Nanobody replacements against a NUDIX domain-containing protein from Chloroflexota

Target sequence: MTDRVSSAFMTQSSTILYDWTGAPVERLPSRIQCSASAFILNEQGHLLLQLRQDNRHWAMPGGRQDIGESITQTCVREVWEETGLRVRVKRLIGIYSDPTQFLVARYPGGEVVQICNMCFECEIIGGQLAISSESVDIGFYPPDALPEPVLLAHKIRIQDALAGAPQPFLR

Starting nanobody, numbered sequentially rather than by an antibody scheme: QVQLQESGGGLVQPGGSLRLSCAASGSAVSDYLMGWYRQPPGKQREWVATIMRTGRIFYADSVKGRFAISRDNAKNTVYLQMNDLKPEDTAVYYCNAFRNFKKSWGQGTQVTVSS

In silico complex, binder last:
């Protein structure tokens, strides 16, 4: 075994990554994916969450960026597709790119990807709340009484959004 | 770590007013999402009002226009001004502080609205 091969293998195998639910991942991610998530409060200050069908965890709406759109366009499109709401992006909550902080996703078929996520605070400007086929449930919840379990990656973003910081978080 | 003590409850006639206080110690109220909940007799606890760290304020529909939450950082205290009280407002009122997915609760103060 050469030093170069040994060093690369030891570095990769000694770094345990955790997916967005907190489960360990021992397979290396095959690519990096940009994504958006949306922090959306209604008139009562309750947070929009959906119960994901694939992992039975609560999450903010969002998803991966498609070719041909900006990341803010991704945010608005994913909210519309997943929830039936039309939103306007108000501000950036933060950038979440550290793979050791639950920024690895597992897709059907076994693909593992590293996530670079931009979380935005959004304002509802129209539409009617509806459940997509990717969700089991959807609703607005007080931020201090969220349903369980919430994706660990999303708990970090929610904590950041609630902090009231004047600048975006760089994670 | 934050400790909360409610006060200002009591007996009041319909249409009357009360101001509840939630005095905090151990940490600054400005570091928390602060709120009021209430538990009517024989019912589950329900949300009443929230003041965010940013100062944004939200109310349950049942109290909007009658209740006002406020925060005094210098006194480390959150208030709930309750006006035009109705028998349906009878409950134990709880202050809470929320940060990092952890809640701290006060012991509660009784509000009774009856003629």
């Amino acid at each position: 075994m050469t030093d170069r091969v040994s060093s690369a293998f030891m570095t990769q195998s000694s770094t345990i990554l955790y997916d967005w639910t907190g489960a360990p991942v021992e397979r290396l991610p095959s690519r990096i994916q940009c994504s958006a998530s949306a922090f959306i409060l209604n008139e009562q200050g309750h947070l929009l969450l959906q119960l994901r069908q694939d992992n039975r965890h609560w999450a903010m709406p969002g998803g991966r960026q498609d070719i041909g759109e900006s990341i803010t366009q991704t945010c608005v499109r994913e909210v519309w597709e997943e929830t039936g709401l039309r939103v306007r992006v108000k501000r950036l909550i933060g950038i979440y790119s550290d793979p050791t902080q639950f920024l690895v996703a597992r897709y059907p078929g076994g693909e593992v990807v590293q996530i670079c996520n931009m979380c935005f605070e959004c304002e509802i400007i129209g539409g009617q709340l509806a459940i997509s086929s990717e969700s089991v449930d959807i609703g607005f919840y007080p931020p201090d009484a969220l349903p369980e379990p919430v994706l660990l990656a999303h708990k970090i973003r929610i904590q950041d959004a609630l902090a009231g910081a004047p600048q975006p978080f760089l994670r | 770590q934050v400790q909360l003590q409610e006060s200002g409850g009591g007996l009041v006639q319909p249409g009357g007013s009360l101001r509840l206080s939630c005095a905090a110690s151990g940490s600054a109220v400005s570091d928390y999402l602060m709120g009021w909940y209430r538990q009517p007799p024989g019912k589950q606890r329900e949300w009443v009002a929230t003041i965010m760290r940013t100062g944004r304020i939200f109310y349950a529909d049942s109290v909007k226009g009658r209740f006002a939450i406020s925060r005094d950082n210098a006194k480390n205290t959150v208030y709930l001004q309750m006006n035009d009280l109705k028998p349906e407002d009878t409950a134990v009122y709880y202050c809470n502080a929320f940060r990092n997915f952890k809640k701290s609760w006060g012991q509660g103060t009784q509000v009774t609205v009856s003629s």

All structures and outcomes here are computed predictions, with no affinity measurements behind them.

Trial 1. Q: What is the effect of F58Q in the binder's CDR2? A: The predicted effect is strongly negative. In the starting design, F58 rests against the target loop residues E43 and Q44 and the adjoining G45. With glutamine there, the binder cannot be placed reliably on the target. A flexible, polar side chain is probably a poor substitute for a flat ring lying across this turn.

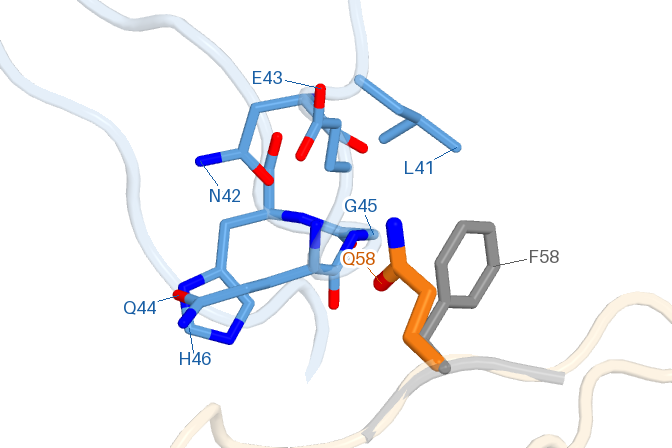
F58Q laid onto the earlier design's pose beside target residues L41 to H46, with the old side chain gray, the new one orange and the target's residues blue. These views use one predicted model apiece and draw its polar contacts as dashes; the discussion ignores those that don't recur across predictions.

Trial 2. Q: How does the starting design respond to F98Y + F101I in CDR3? A: The pair is expected to hurt badly. F98 lies against target P143 and D144, while F101 covers L146 and the helix residues K155, I158 and Q159. The variant has no dependable binding position. Tyrosine adds a hydroxyl that may not fit, and isoleucine offers less surface than a ring, but either or both could be responsible.

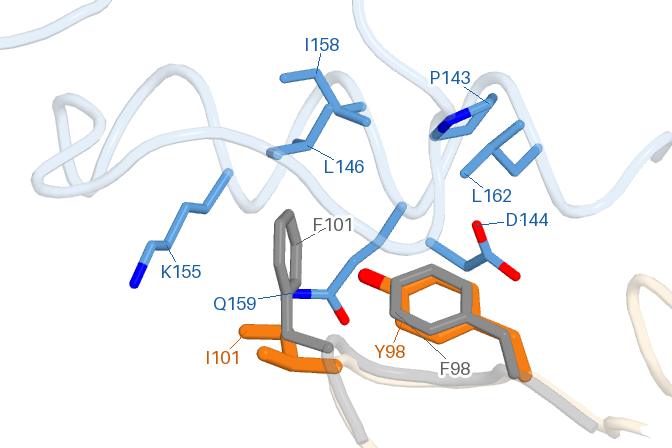
F98Y + F101I with target P143, D144, L146, K155, I158 and Q159.

Trial 3. Q: What follows from D31F in CDR1? A: The predicted effect is about neutral, and the starting design stays in place. Neither side chain holds a lasting contact with the target, so the new ring has no evident partner. Elsewhere, gains and losses appear to cancel. Binder Y32 reaches target L162 and A163, and F98 trades P143 for Q159, while T54 leaves G164 and N100 leaves Q159.

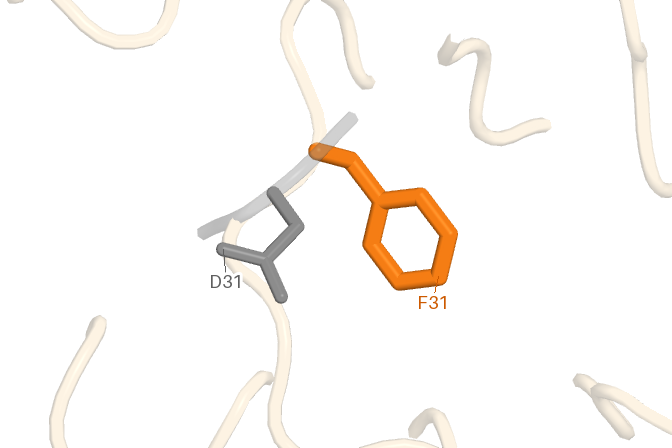
D31F, with no target residue near enough to be drawn.

Trial 4. Q: What does R53I + F101W do, in CDR2 and CDR3 respectively? A: It is computed to be favorable, and both replacements enter the best design so far. I53 keeps the arginine's contact with target A163 but gives up its hydrogen bond to that residue's backbone. W101 still covers target L146, K155 and I158 and adds a hydrogen bond to the K155 backbone. It no longer leans on Q159, which now hydrogen-bonds to binder N100. Tryptophan plausibly suits this site by combining a broad nonpolar face with a hydrogen-bond donor, though the gain cannot be assigned to either replacement alone.

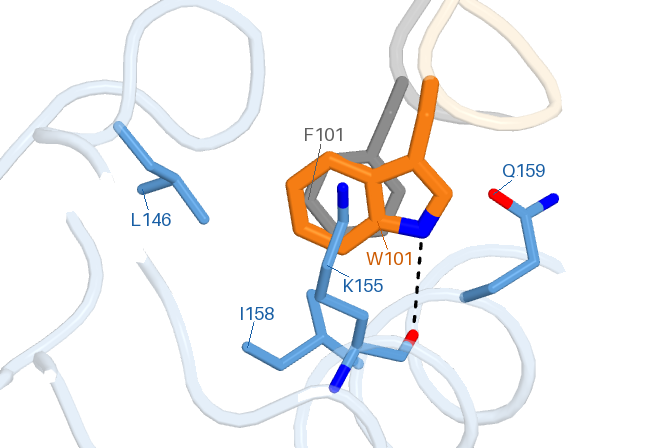
F101W with target L146, K155, I158 and Q159.

Trial 5. Q: How does F58I compare with the best design so far? A: It is strongly unfavorable in the computation. The ring that lay over target E43, Q44 and G45 is gone, and no credible arrangement of the complex emerges. Isoleucine is hydrophobic like phenylalanine, but it branches close to the backbone and has no flat face. Nonpolar character alone seems insufficient here.

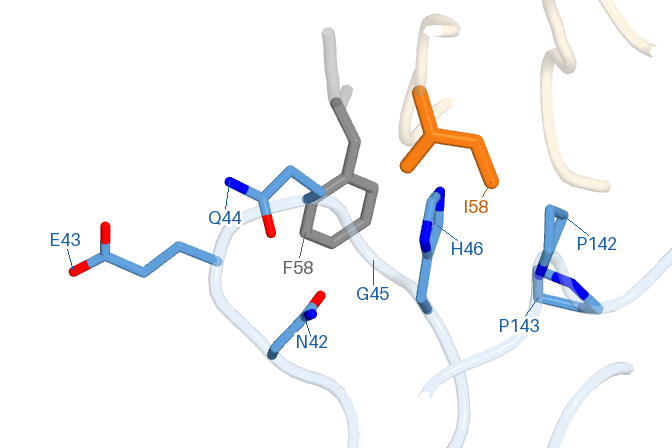
F58I with target residues N42 to H46, P142 and P143.

Trial 6. Q: What happens with F98N + K103Y in CDR3? A: A large negative effect is predicted. Both original binder residues touch target D144, and K103 also hydrogen-bonds to its backbone. Once they are replaced, the binder's placement becomes uncertain. Removing a ring and a positive charge from around this aspartate may undo a central attachment point, although the two losses cannot be separated.

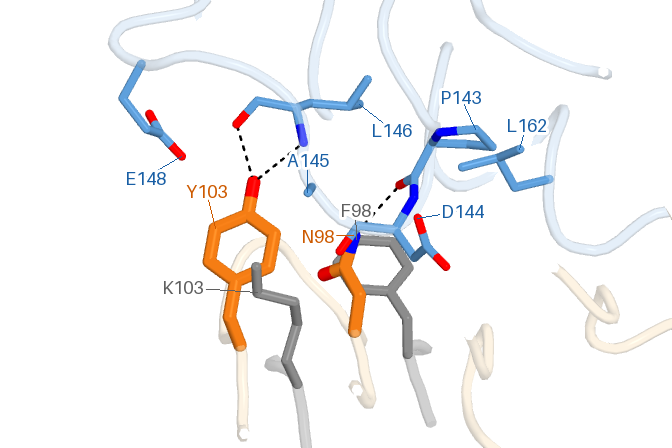
F98N + K103Y with target residues P143 to L146, E148 and L162.

Trial 7. Q: What is the result of Y59K in CDR2? A: This replacement is expected to hurt. Y59 only grazes target Q44, and the lysine finds no persistent partner. So small a change in contacts does not explain the result well. The tyrosine may help support the stretch of binder that presents F58.

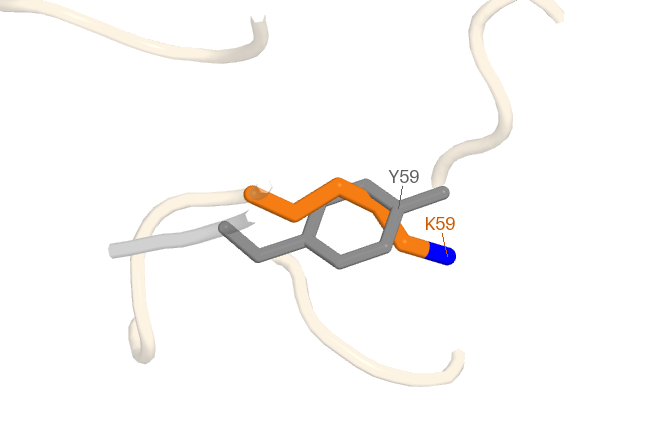
Y59K, with no target residue close enough to appear.

Trial 8. Q: How does the design fare with F58L? A: The computed effect is very unfavorable. With leucine in place of the ring against target E43, Q44 and G45, the prediction settles on no trustworthy complex. Leucine lacks isoleucine's branch beside the backbone, so that branch is unlikely to be the whole problem. The shared loss of a broad aromatic surface is a better explanation.

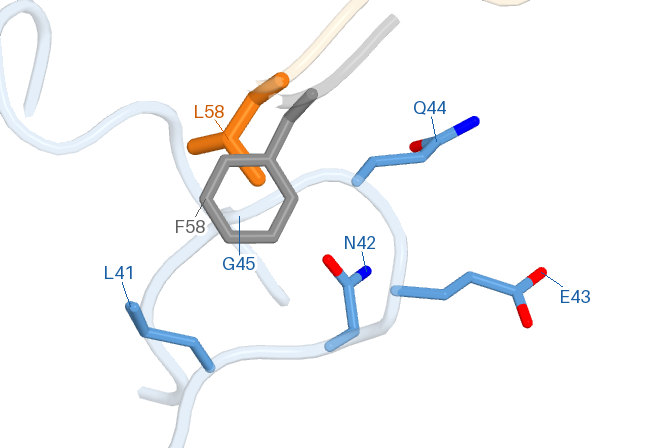
F58L with target residues L41 to G45.

Trial 9. Q: What comes of F58T? A: It is expected to hurt greatly. Threonine touches target Q44 and G45 and hydrogen-bonds to the Q44 backbone, but loses E43. Binder M52 gains contact with target L41, W101 reaches V150, and R56 bonds to the N42 backbone. However, R56 loses its salt bridge to target E121, and K103 no longer rests on D144. The interface appears to rearrange around the smaller residue, and the new contacts do not make up for the old.

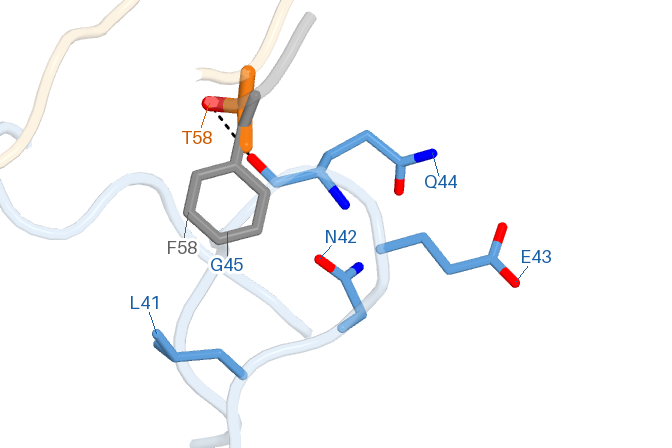
F58T beside target L41, N42, E43, Q44 and G45.

Trial 10. Q: What does M52F in CDR2 do? A: The predicted effect is positive, and F52 is carried into the best design so far. Methionine only brushes target L41, G45, P143 and L162, whereas phenylalanine sits firmly against L41 and L162. The larger, stiffer side chain probably fills the nonpolar space between these leucines, one on a strand and one on a helix.

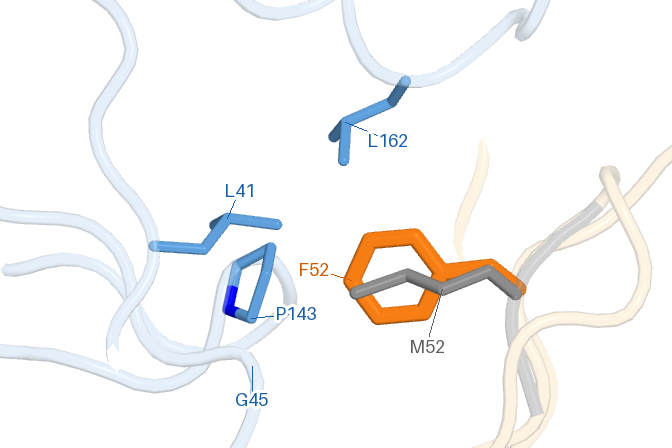
M52F with target L41, G45, P143 and L162.

Trial 11. Q: What is the effect of F98R in CDR3? A: It is computed to be highly unfavorable. F98 lies against target D144, so a positive charge might seem a natural partner, yet the arginine variant yields no reliable binding geometry. This single replacement suggests that position 98 needs the ring's shape and nonpolar surface more than a complementary charge.

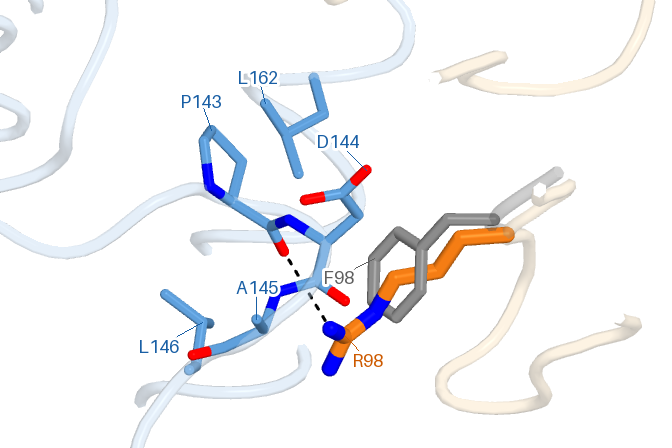
F98R with target residues P143 to L146 and L162.

Trial 12. Q: How does T54D in CDR2 change the design? A: It is expected to help greatly, and D54 joins the best design so far. Threonine rests against target G164, which aspartate only skims, so direct contact does not explain the gain. Elsewhere, binder F52 adds contact with target P143, and W101 gains a hydrogen bond to Q159. Binder R56, already near target K90, also comes close to the similarly charged R91. The aspartate may offset this cluster of positive charge or settle the CDR2 loop, but both ideas are inferences.

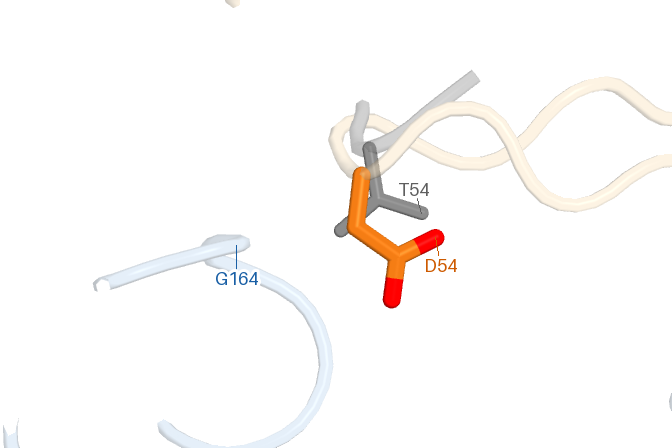
T54D with target G164.

Trial 13. Q: What happens with R56W in CDR2? A: The predicted effect is sharply negative. R56 forms a salt bridge with target E121, despite lying near the positive K90 and R91. Tryptophan removes that possible repulsion but also the bridge, and makes only glancing contact with K90. Binder F52 loses target P143, and W101 loses its bond to Q159. The salt bridge appears to be worth more than the nearby like charges cost.

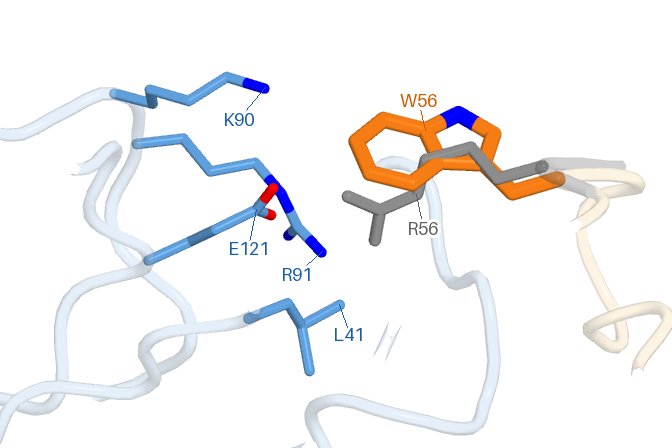
R56W with target L41, K90, R91 and E121.

Trial 14. Q: What follows from D54M? A: This replacement is expected to hurt considerably. Methionine makes fuller contact with target G164 than aspartate does, while the hydrogen bond from binder W101 to target Q159 disappears. Threonine also sat closer against G164 and fared far worse than aspartate. Covering this glycine therefore seems to matter less than having a short, acidic side chain at 54.

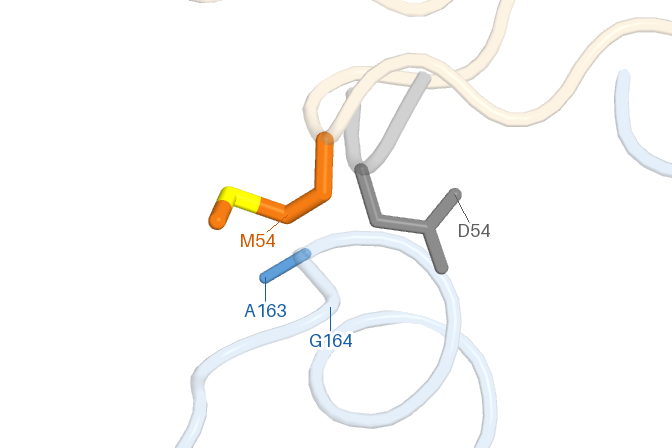
D54M with target A163 and G164.

Trial 15. Q: How does W101S in CDR3 fare? A: It is computed to be unfavorable. Serine keeps a hydrogen bond to target Q159 but gives up the contacts with L146, K155 and I158, along with the bond to the K155 backbone. Binder N100 loses its own bond to Q159, while F98 regains target P143. A small polar residue probably leaves bare the nonpolar patch that tryptophan covers.

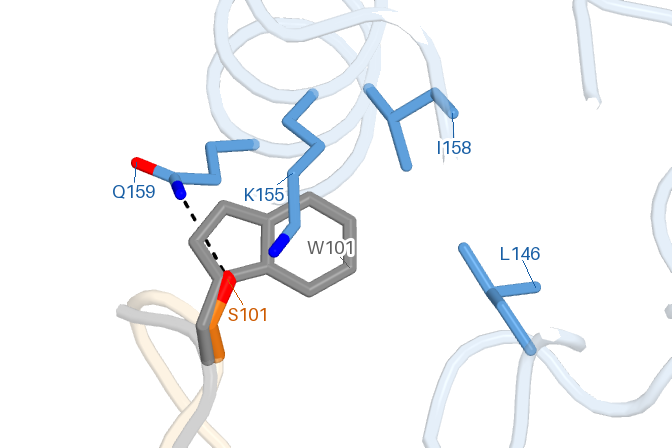
W101S with target L146, K155, I158 and Q159.

Trial 16. Q: What does R56T + F58H do in CDR2? A: The pair has a large negative predicted effect. T56 has no lasting target contact, so the salt bridge to E121 is gone. H58 lies against target Q44 and G45 and hydrogen-bonds to the backbone of E43 and G45. Binder F52 also reaches G45, while W101 loses its bond to Q159. The new hydrogen bonds do not rescue the pair, but histidine cannot be judged separately from the loss of arginine.

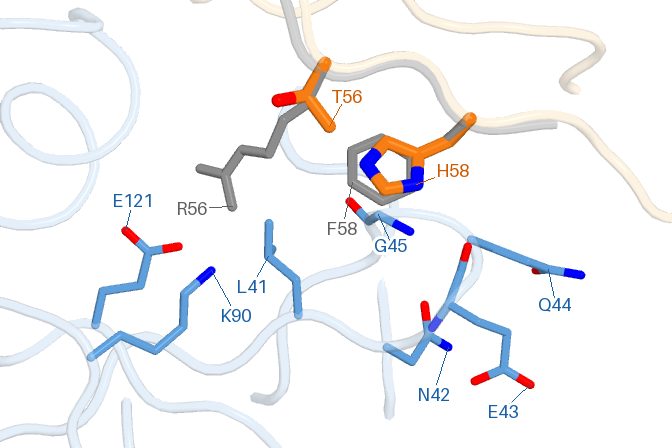
R56T + F58H with target residues L41 to G45, K90 and E121.

Trial 17. Q: What is the outcome of D54R + R56K? A: Together they are expected to hurt. R54 rests on target G164 and hydrogen-bonds to its backbone. K56 keeps a positive charge but holds no contact with the target, E121 included, and binder W101 again loses its bond to Q159. Lysine's shorter reach, the reversed charge at 54, or both may account for the decline.

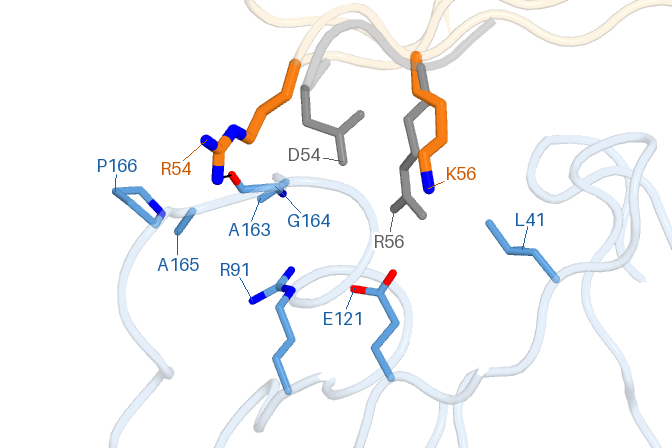
D54R + R56K with target L41, R91, E121 and residues A163 to P166.

The best design overall comes from trial 12 and carries M52F + R53I + T54D + F101W. It is computed to be far more favorable than the start, and its interface is predicted with confidence.

Final sequence: QVQLQESGGGLVQPGGSLRLSCAASGSAVSDYLMGWYRQPPGKQREWVATIFIDGRIFYADSVKGRFAISRDNAKNTVYLQMNDLKPEDTAVYYCNAFRNWKKSWGQGTQVTVSS

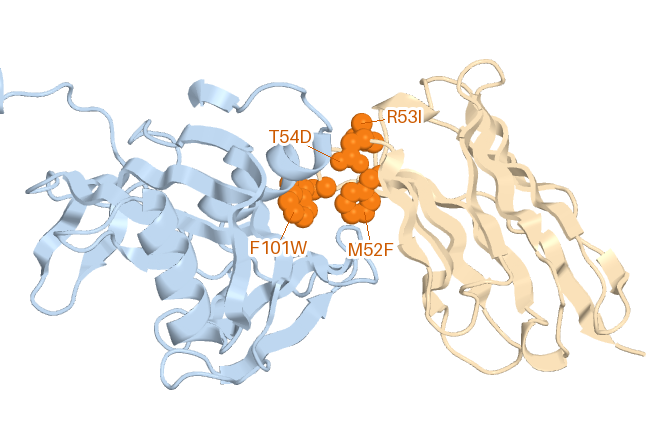
The whole final complex, with the target pale blue, the binder pale orange and the side chains that differ from the start as orange spheres.

What does this target want from a binder? The predictions favor phenylalanine at binder position 58, across target E43, Q44 and G45, and at 98, against D144. Target D144 also takes hydrogen bonds from binder Y37, N96 and K103, with L33 alongside. Binder W47 and D61 add contacts around Q44, although L33, Y37, W47, D61 and N96 are untested by replacement.

Large aromatic side chains are also favored on the nonpolar patches: F52 among target L41, P143 and L162, and W101 over L146, K155 and I158, with hydrogen bonds to the K155 backbone and Q159. Binder I53 covers target A163, though its separate contribution is unknown. In CDR2, the preferred charges are arginine at 56, reaching target E121, and aspartate at 54, whose benefit appears indirect.

The predictions argue against aliphatic or non-aromatic polar residues at 58, arginine at 98, serine at 101, lysine at 59, and giving up R56 or D54. They also give no reason to add bulk at 31, which has no steady contact with the target, or to trade a well-seated ring or salt bridge for an extra backbone hydrogen bond.